# Editing a nanobody against a DUF3806 protein

Target, a DUF3806 domain-containing protein from Myxococcota (possibly a single domain of it): MDAVRRQLRDHADGLVRTLARVGIELEYDHAGVAAVDRYIEANRALWSADDCDRMALAIGAFVGECMVAVYGGQWREDAERGPGVHLPAADITAFPLTKAGKHIRGDHSDSVASFFDVAGAIIAKGGIDRM

Starting binder, a 125-residue nanobody: QVQLQESGGGLVQAGGSLRLSCAASGHTSSINIMGWFRQAPGKEREFVGAIRWLGNSTSYADSVKDRFTISRDNAKNTVYLEMNNLKPEDTAVYYCAASTRIYGYTSRPENYNYWGQGTQVTVSS

The two are predicted to dock like this:
Amino acid sequence: MDAVRRQLRDHADGLVRTLARVGIELEYDHAGVAAVDRYIEANRALWSADDCDRMALAIGAFVGECMVAVYGGQWREDAERGPGVHLPAADITAFPLTKAGKHIRGDHSDSVASFFDVAGAIIAKGGIDRM
Amino acid sequence: QVQLQESGGGLVQAGGSLRLSCAASGHTSSINIMGWFRQAPGKEREFVGAIRWLGNSTSYADSVKDRFTISRDNAKNTVYLEMNNLKPEDTAVYYCAASTRIYGYTSRPENYNYWGQGTQVTVSS
Repeated sequence: MDAVRRQLRDHADGLVRTLARVGIELEYDHAGVAAVDRYIEANRALWSADDCDRMALAIGAFVGECMVAVYGGQWREDAERGPGVHLPAADITAFPLTKAGKHIRGDHSDSVASFFDVAGAIIAKGGIDRM
Repeated sequence: QVQLQESGGGLVQAGGSLRLSCAASGHTSSINIMGWFRQAPGKEREFVGAIRWLGNSTSYADSVKDRFTISRDNAKNTVYLEMNNLKPEDTAVYYCAASTRIYGYTSRPENYNYWGQGTQVTVSS
């Protein structure tokens, strides 16, 4: 898992450098997730299918690293579903690469910002079922 | 961009074993998942199993779990499907597929960018 996490972090850091060159400063936090959400909305119509796959990897890795930093998440590999972030406080696993891919491909109900916020709300309530 | 060639299909008796190979060529550095699917006459194509490059992890359809094994030879850009204890219901055309994504369900054909031509496996009773 350490090698997998390192690869994902490298992709996320690559995104941070790429966006810095066009004046978008990312930190691994809520504001960073909001910024990549806006970046998807501004650019996805211009992306080829290959661009979409590359951006889903980079943005998904970035959002996942934000979940690690903000929610205390831990990357977990899943053979069927791919890399996910386990959120121990709520005992759930989120799949930010998949969510980024769906958002990029134009499913308007699938936003990386909303996905990140919902995870935070679940954690704040101590999981899905409070009481 | 990426070409996939299956080999190793044929006729085998029930209870027997067979090993399929899938050789990838072209821009193989972009591959992150390789999978096997199969299609019997008159049926929908179904997932058999897959291997992810990241973590070298494998997944299998329930119907073949414990009988089929996927392995990888990085030096040859080749993936193998070892099929043991074969049954007549395993009779199908077997397709190799490759994906450039590291995410998404391995069982969904729409997640695969490249497909081979298929190799026939026939299991006689």

The site combined helical target residues, including Val4, Gln7, Asp53, Leu57, Leu97 and Arg105, with a strand-and-loop stretch from Glu77 to Pro83. The nanobody reached it through its CDR2 and CDR3 loops. All structures and binding outcomes here are computational predictions, plausible guesses rather than measured results.

Residues are numbered sequentially along each chain, not by an antibody scheme. Every edit was made in the binder, on the current lead, which at first was the starting design.

## Round 1

Asn56→Lys with Tyr105→Gly ranked worse than the starting design. Binder Asn56 in CDR2 had no steady contact, whereas Tyr105 in CDR3 lay against target Arg81. Glycine removed that ring and may have loosened the loop, but the variant could not be placed reliably on the target, leaving the cause uncertain.

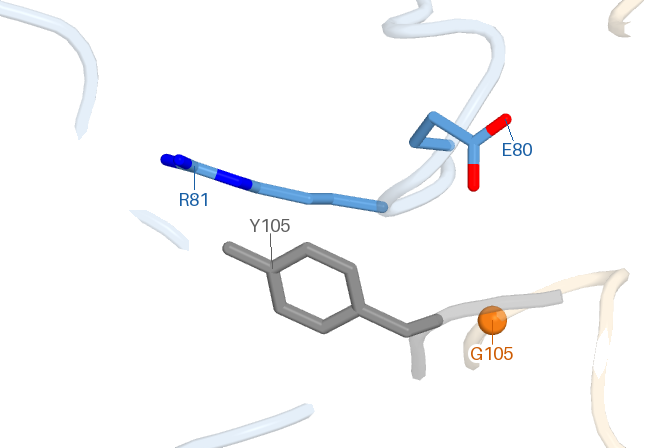
Tyr105→Gly near target Glu80 and Arg81, with the old side chain gray, the new one orange and target residues blue. In every panel, a dashed line is a polar contact in that particular model; only those that persist from model to model count as bonds in the text.

## Round 2

Arg52→Asn with Tyr105→Gly made a far poorer predicted binder. Binder Arg52 in CDR2 had hydrogen-bonded to the backbone of target Ala79 and Glu80 and rested on Ala79 and Gly82. The shorter asparagine probably could not reach as far. No dependable pose emerged, and since round 1 shared the glycine edit, the deeper fall suggested that Arg52 mattered.

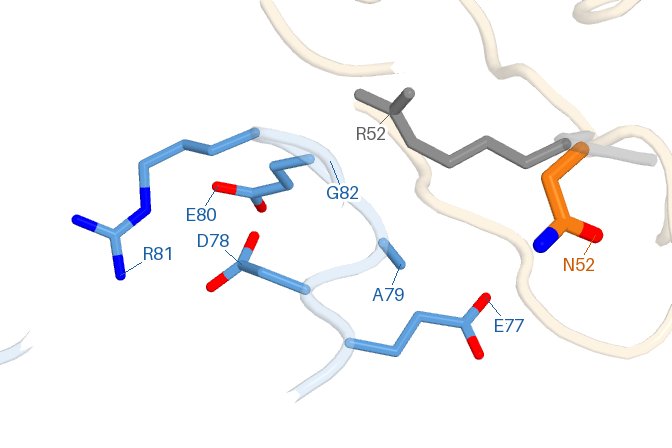
Arg52→Asn beside target Glu77 through Gly82, with the variant laid onto the earlier design's pose.

## Round 3

Tyr103→Asp with Tyr105→Pro reduced predicted binding. Binder Tyr103 in CDR3 had hydrogen-bonded to target Asp53 and Arg105 while covering Ala56 and Leu97. Aspartate offered little nonpolar surface and might have repelled Asp53, while proline removed the aromatic ring beside target Arg81. The binding mode was unresolved.

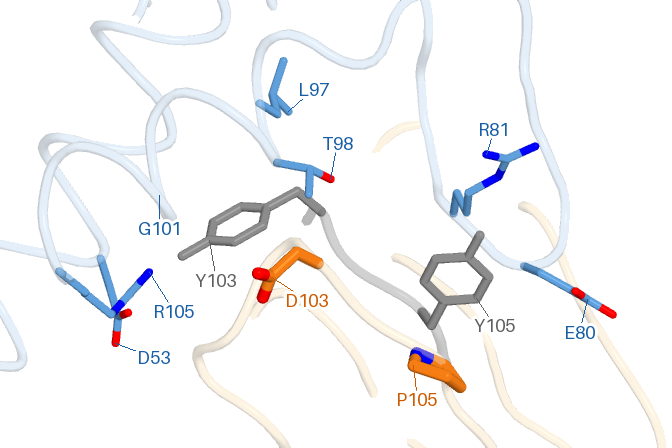
Tyr103→Asp and Tyr105→Pro with target Asp53, Glu80, Arg81, Leu97 and Arg105.

## Round 4

Arg101→Asn with Gly104→Trp was strongly disfavored by the calculation, which found no convincing placement. Binder Arg101 in CDR3 had formed a salt bridge with target Asp53, though it also sat near the like-charged target Arg105. Neutral asparagine could not keep that bridge. Binder Gly104 had only grazed target Glu80, Arg81, Gly82 and Thr98, where tryptophan may have lacked room.

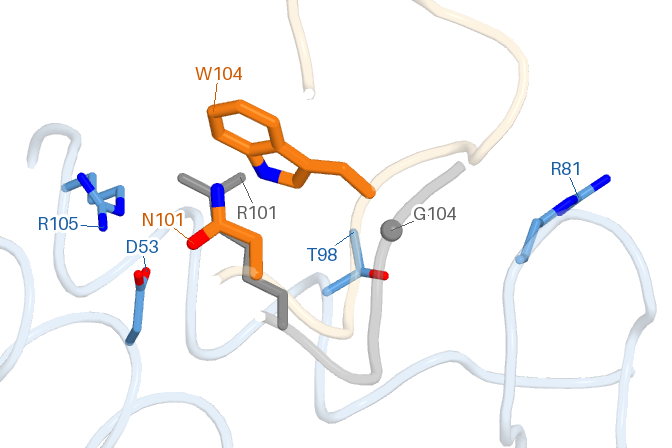
Arg101→Asn and Gly104→Trp with target Asp53, Arg81, Thr98 and Arg105.

## Round 5

Arg101→Leu with Tyr103→Phe ranked far worse. Leucine lacked the charge that had paired with target Asp53, and phenylalanine lacked the hydroxyl for bonding to target Asp53 and Arg105. This patch seemed to need polar partners, although without a trustworthy pose the two losses could not be weighed.

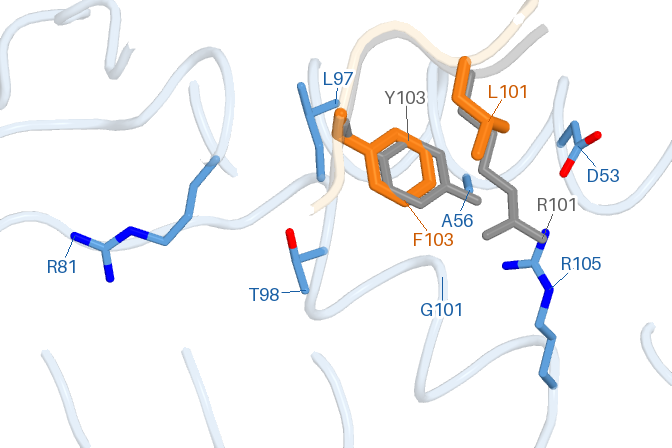
Arg101→Leu and Tyr103→Phe among target Asp53, Ala56, Leu97 and Arg105.

## Round 6

With Tyr103→Ser and Thr106→Lys, predicted binding fell, and the binder's position became uncertain. Serine kept a hydroxyl but presumably could neither reach target Arg105 nor cover Leu97. Binder Thr106 in CDR3 had bonded to target Glu80 backbone to backbone, an interaction that lysine's charge would not directly strengthen.

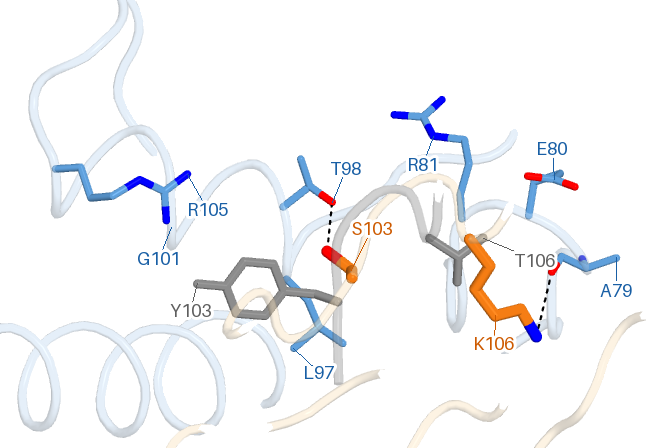
Tyr103→Ser and Thr106→Lys with target Glu80, Arg81, Leu97 and Arg105.

## Round 7

Asn56→Tyr with Gly104→Tyr was a much poorer predicted binder, with no reliable pose. Binder Asn56 had no lasting contact to lose, so position 104 was the likelier problem. Glycine fits tight spaces and adopts backbone angles that other residues resist, and a ring could have upset either role.

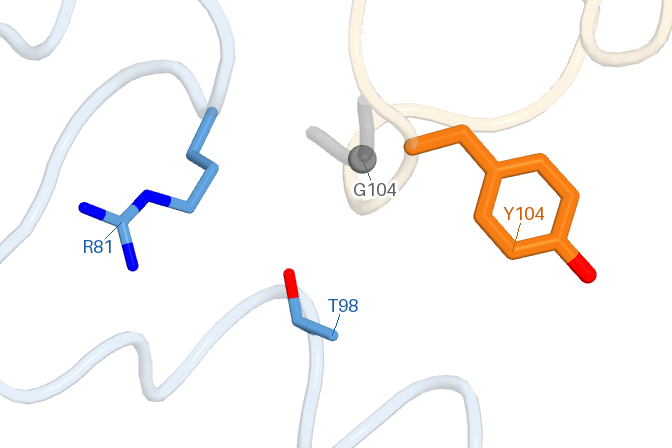
Gly104→Tyr beside target Arg81 and Thr98.

## Round 8

Gly55→Glu with Gly104→Phe was heavily disfavored by the calculation, which settled on no clear binding mode. Binder Gly55 in CDR2 had brushed target Val4 and Glu77, so glutamate risked placing one negative charge beside another. Phenylalanine again put bulk at binder position 104. Either edit could have been responsible.

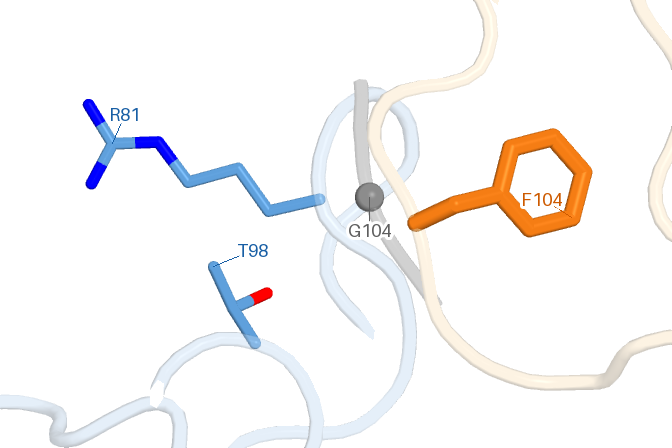
Gly104→Phe beside target Arg81 and Thr98.

## Round 9

Gly55→Leu with Ile102→Pro greatly improved predicted binding, and both edits were carried into the new lead. Where glycine had hardly touched, binder Leu55 packed against target Val4, Gln7 and Glu77, apparently filling spare space, while binder Leu54 let go of Val4.

In CDR3, Ile102 had contacted target Leu57 and Leu97. Pro102 instead met Asp53 and Leu57 and may have stiffened the loop. Binder Tyr105 also gained contact with target Glu80. The two edits' contributions could not be separated.

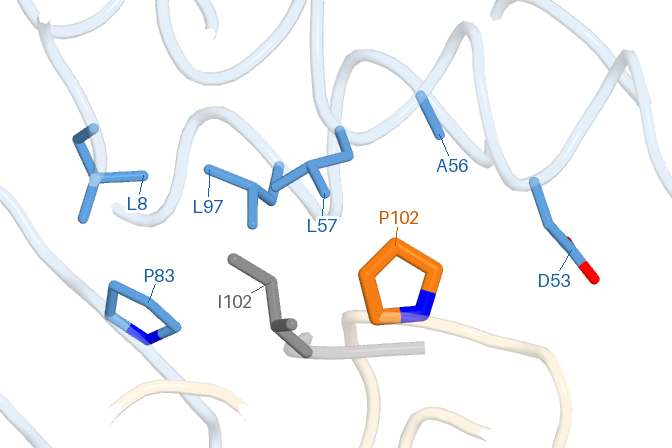
Ile102→Pro with target Asp53, Ala56, Leu57 and Leu97.

## Round 10

Tyr105→Phe with Thr106→Ile ranked far better than the current lead and replaced it. Binder Phe105 still lay against target Glu80 and Arg81, suggesting that the hydroxyl was dispensable. Ile106 preserved threonine's branched shape, its packing on Glu80 and the backbone bond to that residue.

The contacts changed elsewhere. Binder Ser107 gained a backbone hydrogen bond to target Glu80, and binder Ser59 replaced Arg52 in bonding to the target Ala79 backbone. Binder Leu54 moved from target Gln7 to Leu57, and binder Ser57 eased away from target Glu77. The more nonpolar pair may have seated the loops better, though its own contacts did not explain the gain.

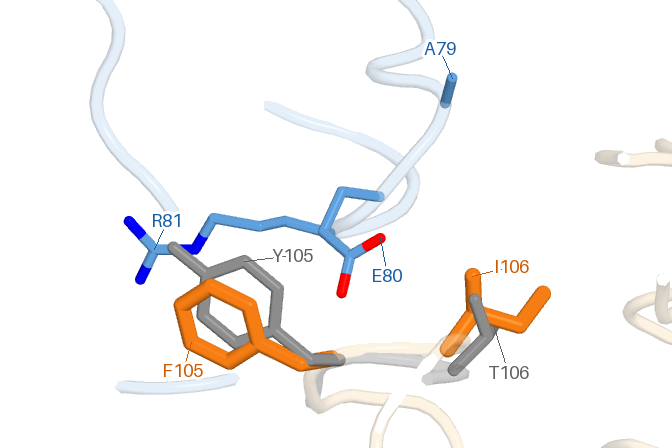
Tyr105→Phe and Thr106→Ile against target Ala79, Glu80 and Arg81.

## Round 11

Leu54→Arg with Tyr103→Asn sharply reduced predicted binding relative to the current lead. Binder Leu54 had touched target Leu57 and Pro83, a nonpolar patch ill suited to a charge, and arginine kept only Leu57.

Binder Tyr103 had spanned target Ala56, Leu97, Thr98 and Gly101 and bonded to target Arg105. Asparagine retained Leu97 and hydrogen-bonded to Thr98 but lost the rest. Binder Leu55 and Pro102 also shed contacts, so the interface appeared to loosen in both loops.

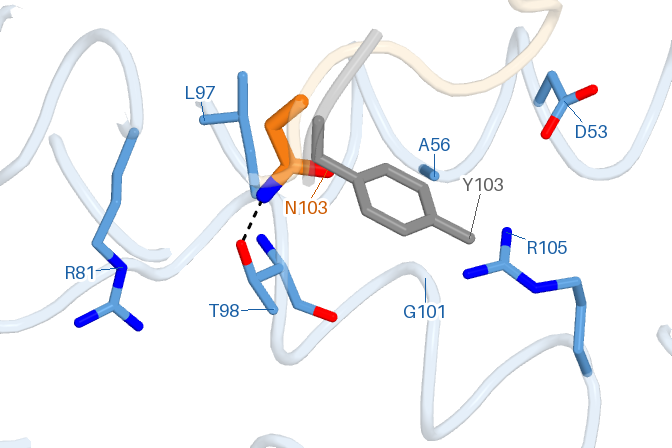
Tyr103→Asn with target Ala56, Leu97, Thr98, Gly101 and Arg105.

## Round 12

Gly104→Phe with Ser107→Asp ranked far below the current lead, and its placement was unreliable. Binder Gly104 had sat lightly against target Glu80, Arg81 and Thr98, where a ring again seemed hard to accommodate. Binder Ser107 in CDR3 had bonded to Glu80 through both backbone and side chain, and aspartate would probably repel that acidic partner.

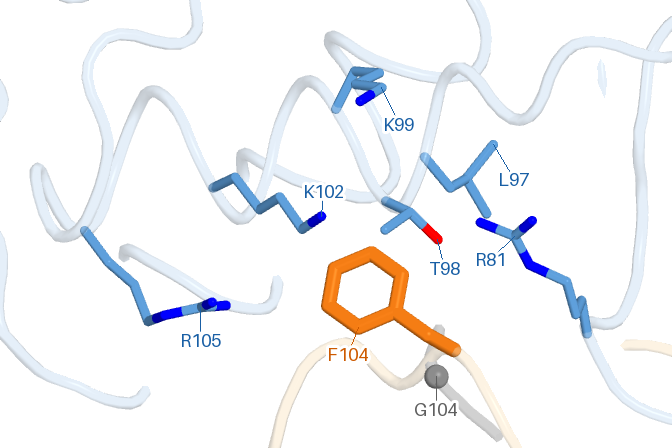
Gly104→Phe near target Arg81, Leu97, Thr98 and Arg105, with the variant laid onto the earlier design's pose.

## Round 13

Leu55→His with Pro102→Asn gave a far poorer predicted binder than the current lead. Binder Leu55 had nestled among target Val4, Gln7, Leu8, Glu77 and Pro83. Histidine packed only on Val4, though it hydrogen-bonded to Glu77.

Binder Asn102 merely skimmed target Leu57 and Leu97, where proline had pressed on Asp53 and Leu57. Binder Leu54 also slipped from target Leu57 to Gln7. The new polar bond apparently could not repay the lost packing.

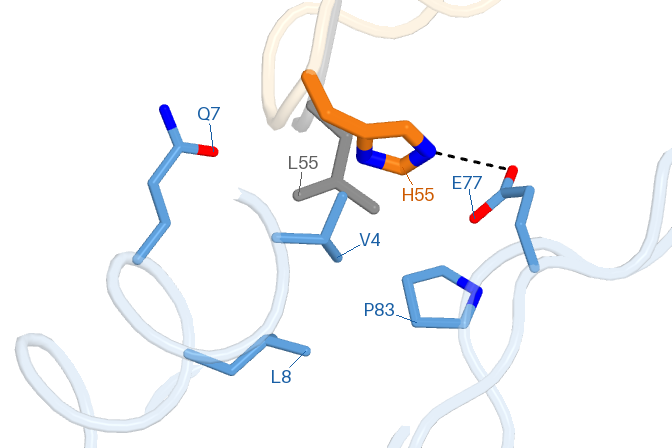
Leu55→His among target Val4, Gln7, Leu8, Glu77 and Pro83.

## Round 14

Leu55→Tyr with Ser57→Lys was disfavored by the calculation relative to the current lead. Tyrosine kept target Val4, Glu77 and Pro83 and hydrogen-bonded to Glu77, but gave up Gln7 and Leu8. In CDR2, Lys57 packed on target Glu77, which serine had scarcely touched, yet it was binder Arg52 that gained a salt bridge there.

Binder Leu54 left target Leu57 and Pro83 for Gln7. The flat ring perhaps fitted less well than leucine and displaced its neighbor.

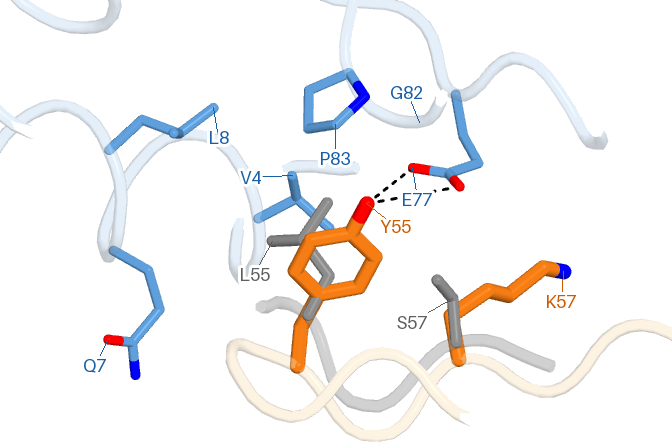
Leu55→Tyr and Ser57→Lys with target Val4, Gln7, Leu8, Glu77 and Pro83.

## Round 15

Leu54→His with Ser57→Tyr left predicted binding much weaker than the current lead's. Histidine kept target Leu57 but lost Pro83. Binder Tyr57 reached target Val4, Glu77, Gly82 and Pro83, hydrogen-bonding to Glu77 and the Asp78 backbone.

However, binder Leu55 lost Val4 and Glu77, and binder Arg52 switched its bond from the target Glu80 backbone to that of Arg81. Tyrosine seemed to compete for surface already in use, so its new contacts may have come at its neighbors' expense.

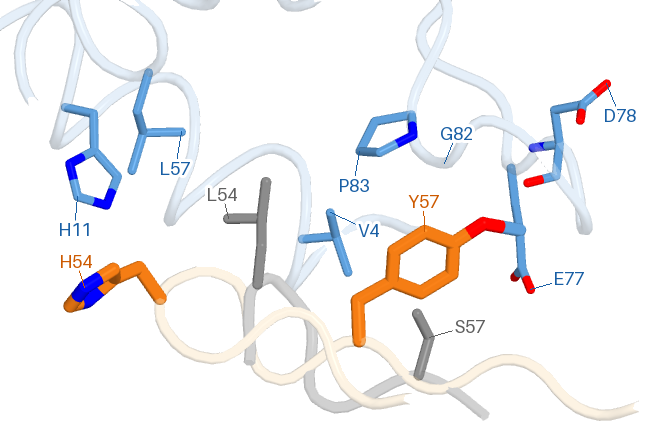
Leu54→His and Ser57→Tyr with target Val4, Leu57, Glu77, Asp78 and Pro83.

## The final design

The best design came from round 10 and carried Gly55→Leu, Ile102→Pro, Tyr105→Phe and Thr106→Ile. It was a far better predicted binder than the start, with a confidently modelled interface.

Final sequence: QVQLQESGGGLVQAGGSLRLSCAASGHTSSINIMGWFRQAPGKEREFVGAIRWLLNSTSYADSVKDRFTISRDNAKNTVYLEMNNLKPEDTAVYYCAASTRPYGFISRPENYNYWGQGTQVTVSS

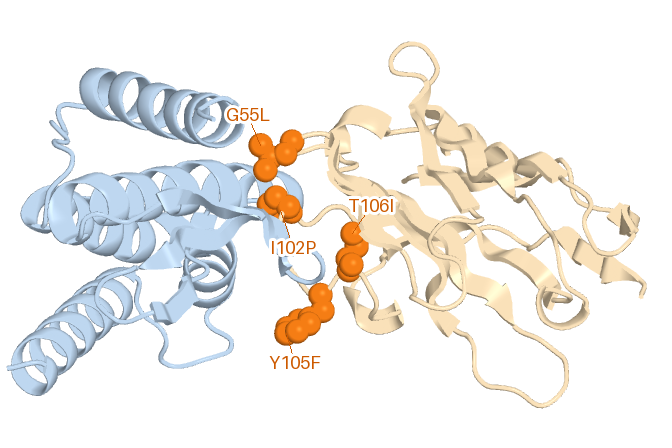
The whole final complex, with the target pale blue, the binder pale orange and side chains that differ from the start as orange spheres.

## What the predictions favor for this target

Because edits came in pairs, these preferences are inferences. In CDR2, the predictions favored leucines at binder positions 54 and 55, covering the largely nonpolar surface around target Val4, Leu8, Leu57 and Pro83, with a small residue at binder position 57. Binder Arg52, Ser59, Ile106 and Ser107 held the target's Ala79–Glu80 loop, largely through backbone hydrogen bonds.

In CDR3, the favored arrangement put compact Pro102 against target Asp53 and Leu57, and Tyr103 across target Leu97 with its hydroxyl available to target Arg105. It kept glycine at 104 and an aromatic ring at binder position 105, beside target Glu80 and Arg81. Binder Thr100 bonded to target Asp53, and His27 in CDR1 to target Asp50. Binder Arg101 seemed worth keeping, though its salt bridge was absent from the final model.

The predictions argued against bulk at binder position 104, shortening Arg52 or Tyr103, placing acids near target Glu77 or Glu80, and trading snug nonpolar packing for an extra hydrogen bond.